Target: AraC effector-binding domain-containing protein from Methanobacteriales.

Target sequence: MRNLDKFLSLEVDKINGEVFMEISEKMVEGIRVAYIECRGSYERIPEYISEVAGWVLKNGLQMTGRVYGTYYNTPEEVDEEELLYEIGVSIAGEAEADERVKIKNLPSHRVIAALHEGPYTEVGPVIHALIEYAMENGYEITGPVTEVYLNSPLEVDESELLTEVQIPVKRSE

Starting minibinder: MSFFDEEFQKLMKLSFRLLELIQELNNMIKEGADPEEIEEKLKEVEEFYEYVQEKFKEYFEKKKQ

Computed backbone of the complex, before any changes:
């Protein structure tokens, strides 16, 4: 029996200091999130993070996971003012959504994923590598890119920031 | 890109600090800390949130100029 997990994985190799892209296929478990629908400059992302955090605090909800961003288009496709994305965090508990901060349950789903180690602004090549991998390996991309921020600039220097990039997929028949 | 200058990086750290403080509050509640301690922590986190919001307001007002 083949080791299918090894077939789908490429490790980031720190031995020579170069990123050797590790791409994996996995199921992301269903989660409940509080999020803001965002339009415009990415410059405001830190403000959006604090808005979601403040709303969670105000409503007495528990944060159960990481901050994430889901990006519905790219600066290559649209002008800055037309960038569309969401910023959110996983939660437990109940509250009423309002016009600004919404709640949804994200179902479990399949992704291909890779880790980006480094400055946030340098995530593009990882995204492009995942898209190319999907095309070369018979995956159909079924939704937008999600970035999960695994650590923070409070904990590490920019060169050690870790972001998991996820692209939802299904296998071609 | 100007949105990743040093002042922007400081704002990013404030946002992540707020998330940390909320997680600390959640942990205190989960672990059954004294209600008076929880209320004091909540007030501190709420004051920090207002501080962070003011810093974003200041930053974006300067950028318009």
């Amino acid at each position: 029996m083949r080791n299918l997990d090894k077939f789908l994985s490429l490790e980031v190799d720190k031995i020579n200091g170069e990123v050797f892209m590790e791409i994996s296929e996995k199921m992301v478990e269903g989660i409940r999130v509080a999020y803001i629908e965002c339009r415009g400059s990415y410059e405001r992302i830190p403000e959006y993070i604090s808005e979601v955090a403040g709303w969670v605090l105000k409503n007495g909800l528990q944060m159960t996971g990481r901050v994430y961003g889901t990006y519905y288009n790219t600066p290559e496709e649209v002008d800055e003012e037309e960038l569309l994305y969401e910023i959110g965090v996983s939660i437990a508990g109940e509250a009423e959504a309002d016009e600004r901060v919404k709640i949804k349950n994200l179902p479990s789903h399949r992704v291909i994923a890779a880790l980006h180690e480094g400055p946030y602004t340098e995530v593009g090549p990882v995204i492009h590598a995942l898209i190319e991998y999907a095309m070369e390996n018979g995956y159909e991309i079924t939704g937008p890119v999600t970035e999960v921020y695994l650590n923070s600039p409070l904990e590490v220097d920019e060169s050690e920031l870790l972001t998991e990039v996820q692209i939802p997929v299904k296998r071609s028949e | 890109m100007s949105f990743f200058d040093e002042e922007f990086q400081k704002l990013m750290k404030l946002s992540f600090r707020l998330l940390e403080l909320i997680q600390e509050l959640n942990n205190m509640i989960k672990e059954g800390a004294d209600p008076e301690e929880i209320e004091e922590k909540l007030k501190e986190v709420e004051e920090f949130y207002e501080y962070v919001q003011e810093k974003f307001k200041e930053y974006f007002e300067k950028k318009k100029q």

Every structure and binding outcome here was computed, not measured.

## Step 1: L11M/K13I

In the binder's first helix, L11 grazed target P46, and K13 lay against target P153 and L154. The L11M/K13I form was predicted to perform on a par with the starting design, which remained the running best. M11 settled onto P46 and I13 kept both of the lysine's partners, suggesting that position 13 did not need a charge.

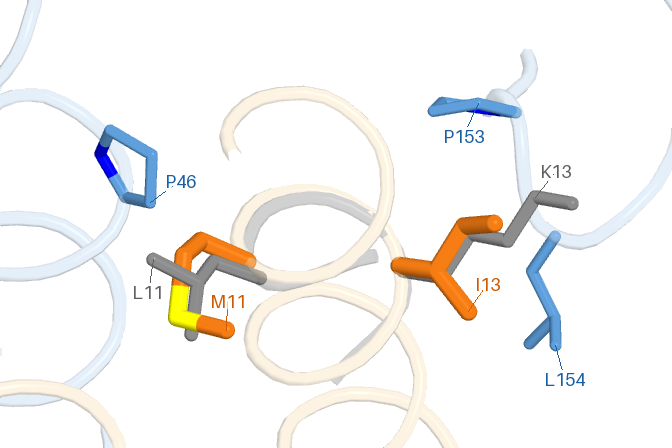
L11M/K13I beside target P46, P153 and L154, with old side chains gray, new ones orange and target residues blue. Throughout, dashed lines are the polar contacts of just the one model drawn; the text follows the consensus of the predictions, so the two can differ.

## Step 2: I22T/F56I

Binder I22, in helix 1, touched target A53, L57 and M63, while F56, in helix 2, covered target P46 and E47. Predicted affinity after I22T/F56I stood below that of the running best. T22 met target V56 and L57 but left A53 and M63, and I56 kept only E47. A small polar threonine probably suited that hydrophobic patch poorly, although either substitution could have contributed.

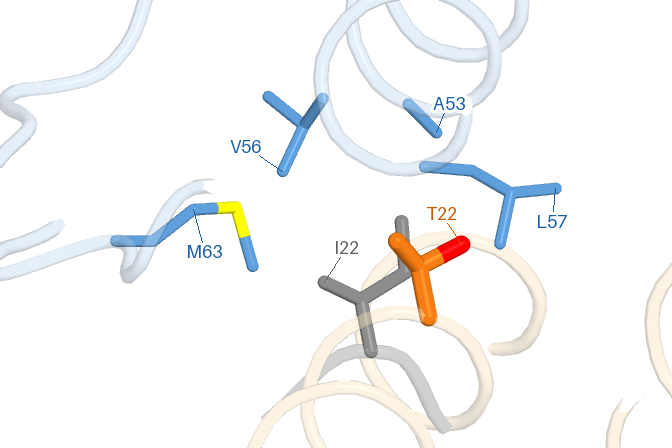
I22T with target A53, V56, L57 and M63.

## Step 3: L19Y/F56L

Binder L19, midway along helix 1, nestled among target I49, A53, M63 and V67, and F56 rested on target P46 and E47. The model indicated that L19Y/F56L weakened the interface. L56 retained both partners. Y19 reached target V89 and hydrogen-bonded to the backbone of target G65, but lost I49 and A53. The longer tyrosine may have fitted this nonpolar site less well than leucine.

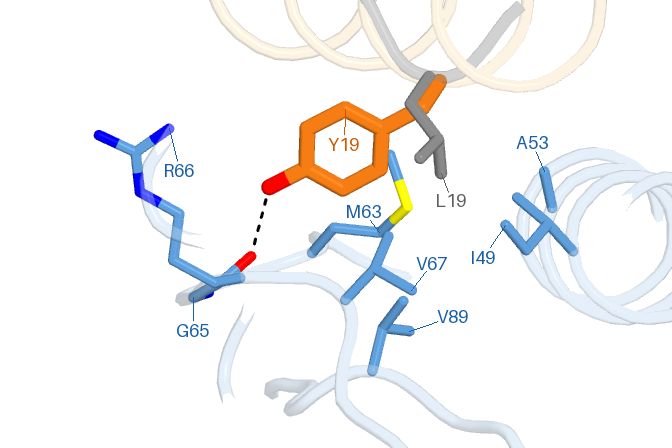
L19Y among target I49, A53, M63, G65, V67 and V89.

## Step 4: F3N/E46G

F3, in the binder's N-terminal loop, had no lasting target contact, and E46, in helix 2, leaned on target L57. The F3N/E46G variant was expected to bind less avidly than the running best. N3 found no steady partner, and G46 only brushed L57. Glycine removes side-chain packing and tends to destabilize helices, either of which might account for the decline.

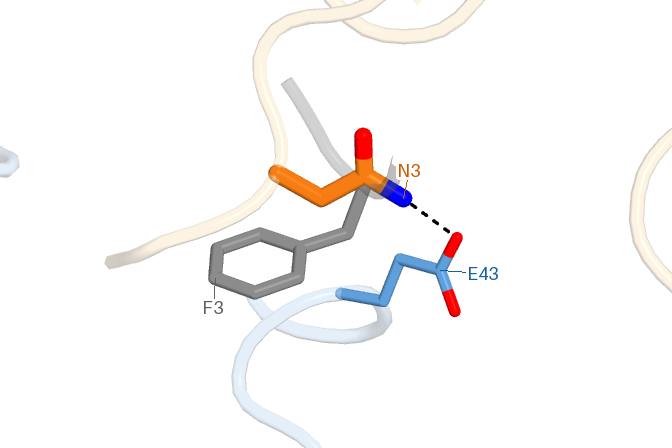
F3N near target E43.

## Step 5: F4Q/N26Y

Binder loop residue F4 made no consistent contact, while N26, late in helix 1, touched target Q62. The F4Q/N26Y variant was modelled as about as good a binder as the running best and was not kept. Q4 stayed unengaged, and Y26 added a hydrogen bond to Q62, perhaps worth little because water competes for such bonds.

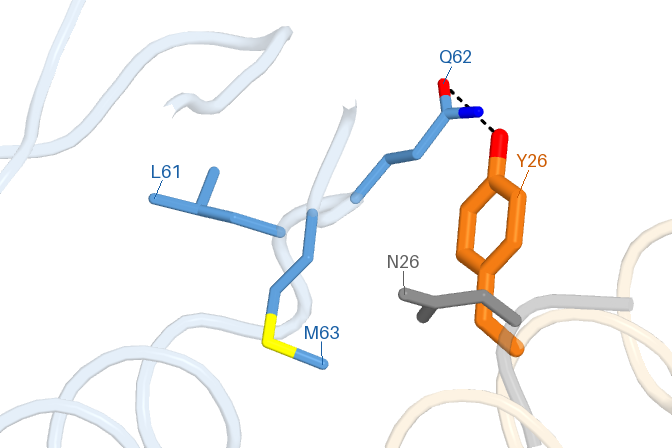
N26Y with target L61, Q62 and M63.

## Step 6: K30L/Q53R

Binder K30, in helix 1, skimmed target Q62, and Q53, in helix 2, hydrogen-bonded to target S50. In the prediction, the K30L/Q53R form performed comparably to the running best, still the starting design. L30 remained marginal and R53 had no stable contact, so the bond to S50 appeared dispensable.

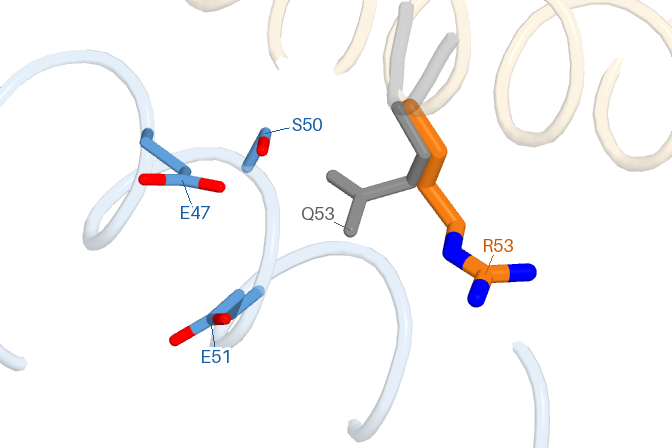
Q53R near target E47, S50 and E51.

## Step 7: Q9M/S15A

In binder helix 1, Q9 scarcely reached target E158, while S15 sat against target P46 and I49 and hydrogen-bonded to the P46 backbone. Computed affinity after Q9M/S15A stood above that of the running best, and both substitutions were carried forward.

M9 packed against target P153 and E158, and A15 held P46 and I49 without the hydrogen bond. Nearby, binder L11 gained target P46, and binder M12 gained target I49 and Y120, although binder F16 lost I49 and binder Q53 lost its bond to target S50. Broader nonpolar packing plausibly outweighed these losses, but the shares of the two substitutions could not be separated.

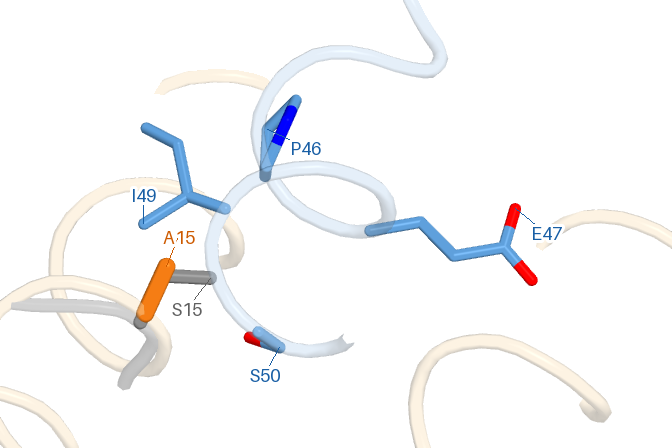
S15A against target P46, E47, I49 and S50.

## Step 8: F4V/A15L

In the new running best, loop residue F4 lay on target Y42, Y120 and T121, and A15 faced target P46 and I49. According to the model, F4V/A15L severely weakened the interface. The binder could not be placed reliably, leaving no new contacts to read. One possibility is that leucine was too large for the space between binder position 15 and the target helix.

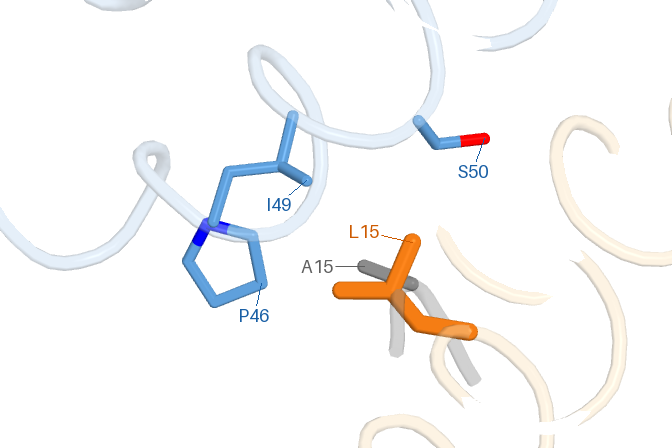
A15L with target P46, I49 and S50.

## Step 9: F4G/Y49F

Binder F4 again started on target Y42, Y120 and T121, while Y49, in helix 2, covered target G54. The F4G/Y49F variant was predicted to bind more avidly than the running best and replaced it.

G4 made only glancing contact with target T121 and E158, and F49 stayed on G54. Glycine may have let the loop settle more comfortably, or a ring without a hydroxyl may have better suited the surface at G54. The contacts alone did not explain the gain.

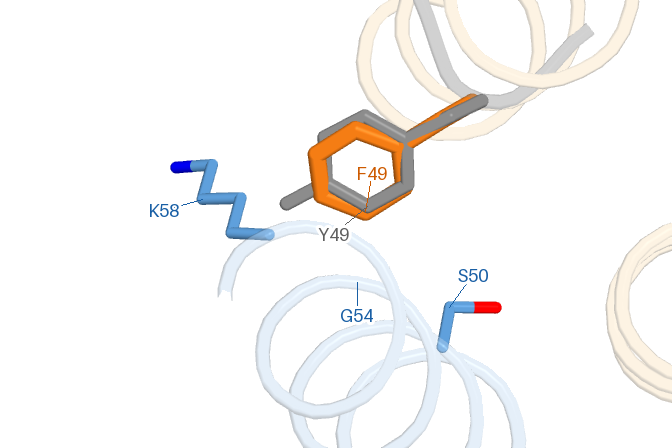
Y49F beside target S50, G54 and K58.

## Step 10: M9V/K30H

Along binder helix 1, M9 spanned target Y120, P153 and E158, and K30 just reached target Q62. The M9V/K30H variant was a worse predicted binder than the running best. H30 gained packing and a hydrogen bond with Q62, but V9 lost Y120 and nearly let go of the other two. Short, branched valine probably lacked methionine's reach.

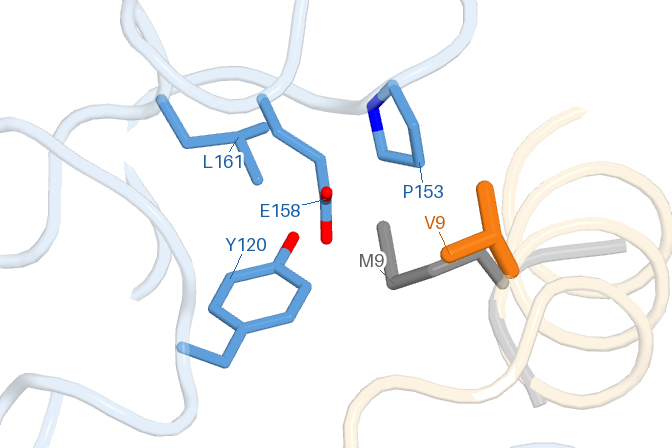
M9V with target Y120, P153, E158 and L161.

## Step 11: F3P/F56I

Binder loop residue F3 by now touched target Y42 and E43, and F56, in helix 2, met target P46, E47 and S50. The F3P/F56I form performed much like the running best in the model and was not adopted. P3 disengaged and I56 kept only E47. Gains elsewhere, including binder M12 on target I45 and binder R17 on target L154, may have compensated. This tolerance pointed toward I22T as the liability in step 2, though the background differed.

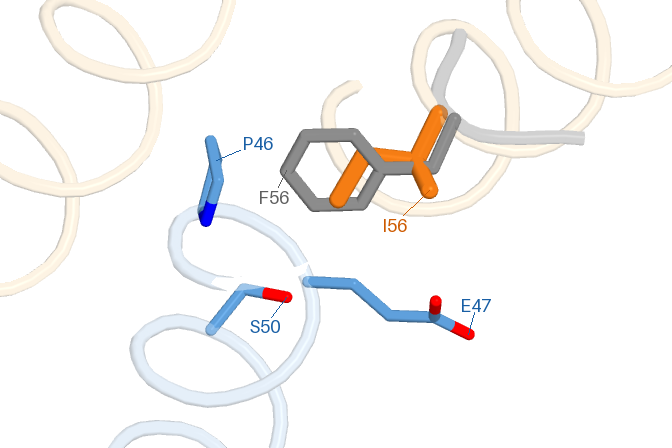
F56I near target P46, E47 and S50.

## Step 12: F16S/R17Q

From binder helix 1, F16 pressed on the target loop at S152, P153 and L154, and R17 lightly touched L154. Predicted affinity after F16S/R17Q fell far below that of the running best, and no dependable bound arrangement emerged. Losing the aromatic ring seemed the likelier cause, given how little contact R17 had made, but neither substitution was tested alone.

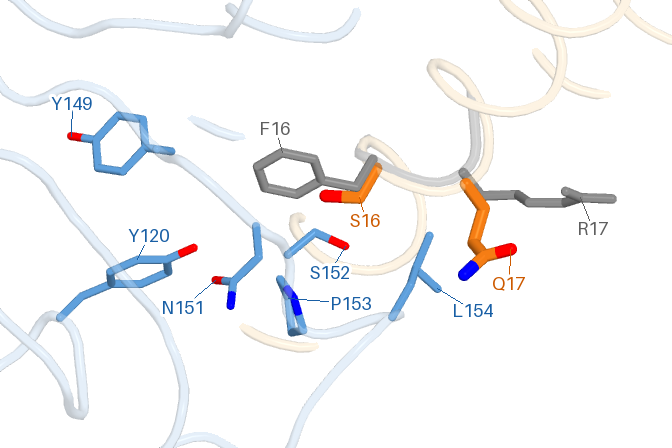
F16S/R17Q laid onto the earlier design's pose, near target Y120, S152, P153 and L154.

## Step 13: S2G/L25Y

Binder loop residue S2 touched target T121 and hydrogen-bonded to its backbone, while L25, in helix 1, grazed target L57. The model suggested that S2G/L25Y left the interface about as strong, and the running best stayed. G2 formed a backbone-to-backbone hydrogen bond with target Y120, apparently an even trade, and Y25 rested on L57 without evident benefit.

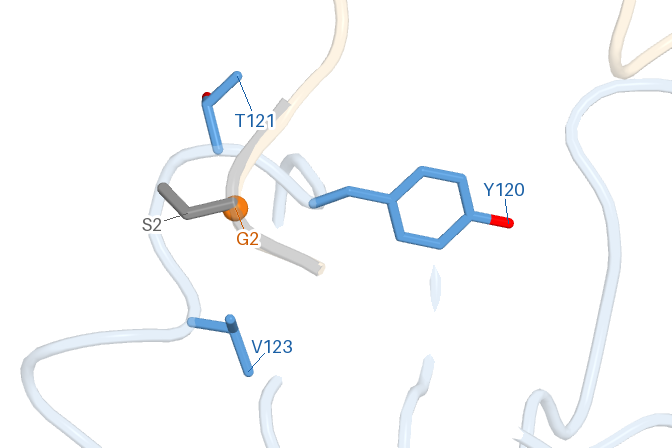
S2G with target Y120, T121 and V123.

## Step 14: F8V/F49N

Binder F8, early in helix 1, lay over target E43 and P46, and F49, in helix 2, over target G54. The F8V/F49N variant was expected to bind less tightly than the running best. V8 kept both partners with a smaller side chain, while N49 hardly reached target S50 and G54. Reduced nonpolar coverage at either position could explain the drop.

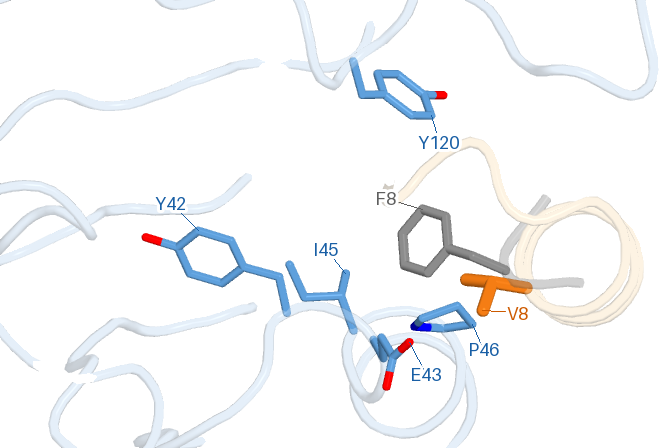
F8V among target Y42, E43, I45, P46 and Y120.

## Step 15: S2G/L18F

Binder S2 was bonded to the backbone of target T121, and L18, in helix 1, contacted target S50 and A53. The S2G/L18F variant was computed to be roughly as good a binder as the running best and was not retained. G2 again bonded to the backbone of target Y120, and F18 added target G54 and L57. Position 18 seemed to have room for a ring without needing one.

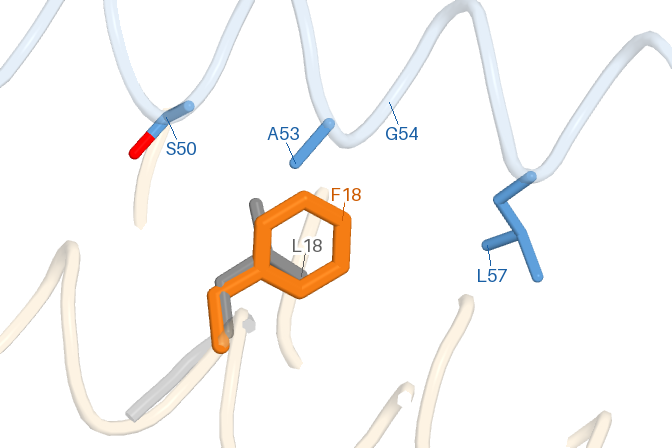
L18F against target S50, A53, G54 and L57.

## Step 16: K13I/A15L

In binder helix 1, K13 lay along target P153 and L154, and A15 against target P46 and I49. The K13I/A15L form was predicted to perform far worse than the running best, with no trustworthy placement on the target. K13I had been tolerated in step 1, whereas both variants carrying A15L fared very poorly, making crowding at position 15 the most plausible cause.

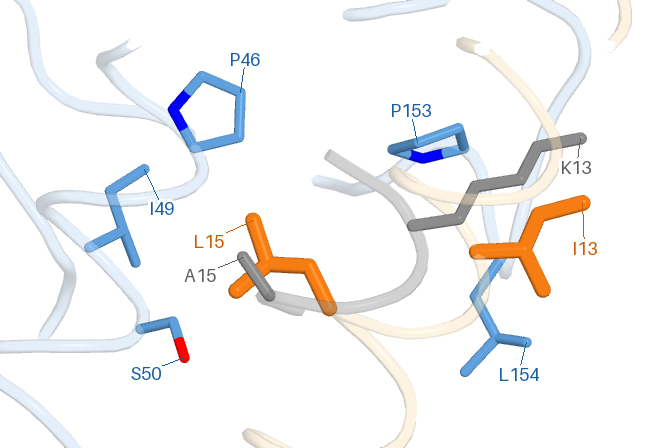
K13I/A15L with target P46, I49, S50, P153 and L154.

## The final design and what the predictions favored

The best design overall carried F4G/Q9M/S15A/Y49F, from steps 7 and 9, and its interface was predicted with confidence.

Final sequence: MSFGDEEFMKLMKLAFRLLELIQELNNMIKEGADPEEIEEKLKEVEEFFEYVQEKFKEYFEKKKQ

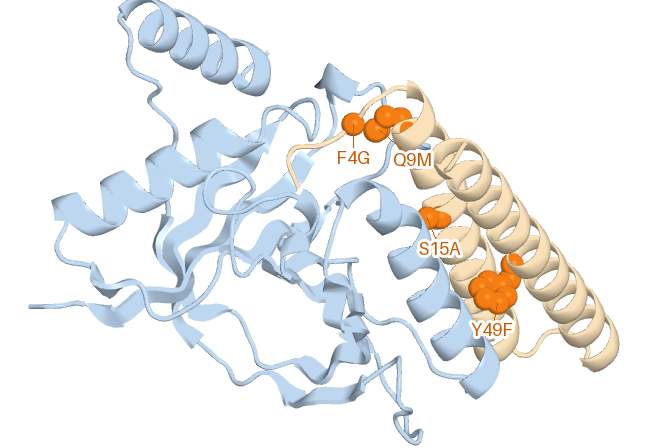
The final complex, with the target pale blue, the binder pale orange and side chains that differ from the start as orange spheres.

The predictions favored a largely nonpolar face on binder helix 1. It had a long, flexible side chain at position 9 and an aromatic ring at 16 against the target loop around P153. M12 and a small residue at 15 met target P46 and I49, while aliphatic L19 and I22 covered the patch around target A53 and M63. Binder F8 and F49 added rings over target P46 and G54, respectively. In the N-terminal loop, binder M1 sat among target Y42, Y71, Y120 and Y149, though it was never varied.

The largest predicted losses accompanied leucine at binder position 15 or removal of the ring at 16. The predictions also disfavored variants with valine at 9, tyrosine at 19, threonine at 22, glycine at 46, or both rings removed at 8 and 49, while added hydrogen bonds to target Q62 brought no evident gain. Because substitutions always came in pairs, these preferences for single positions remained inferences.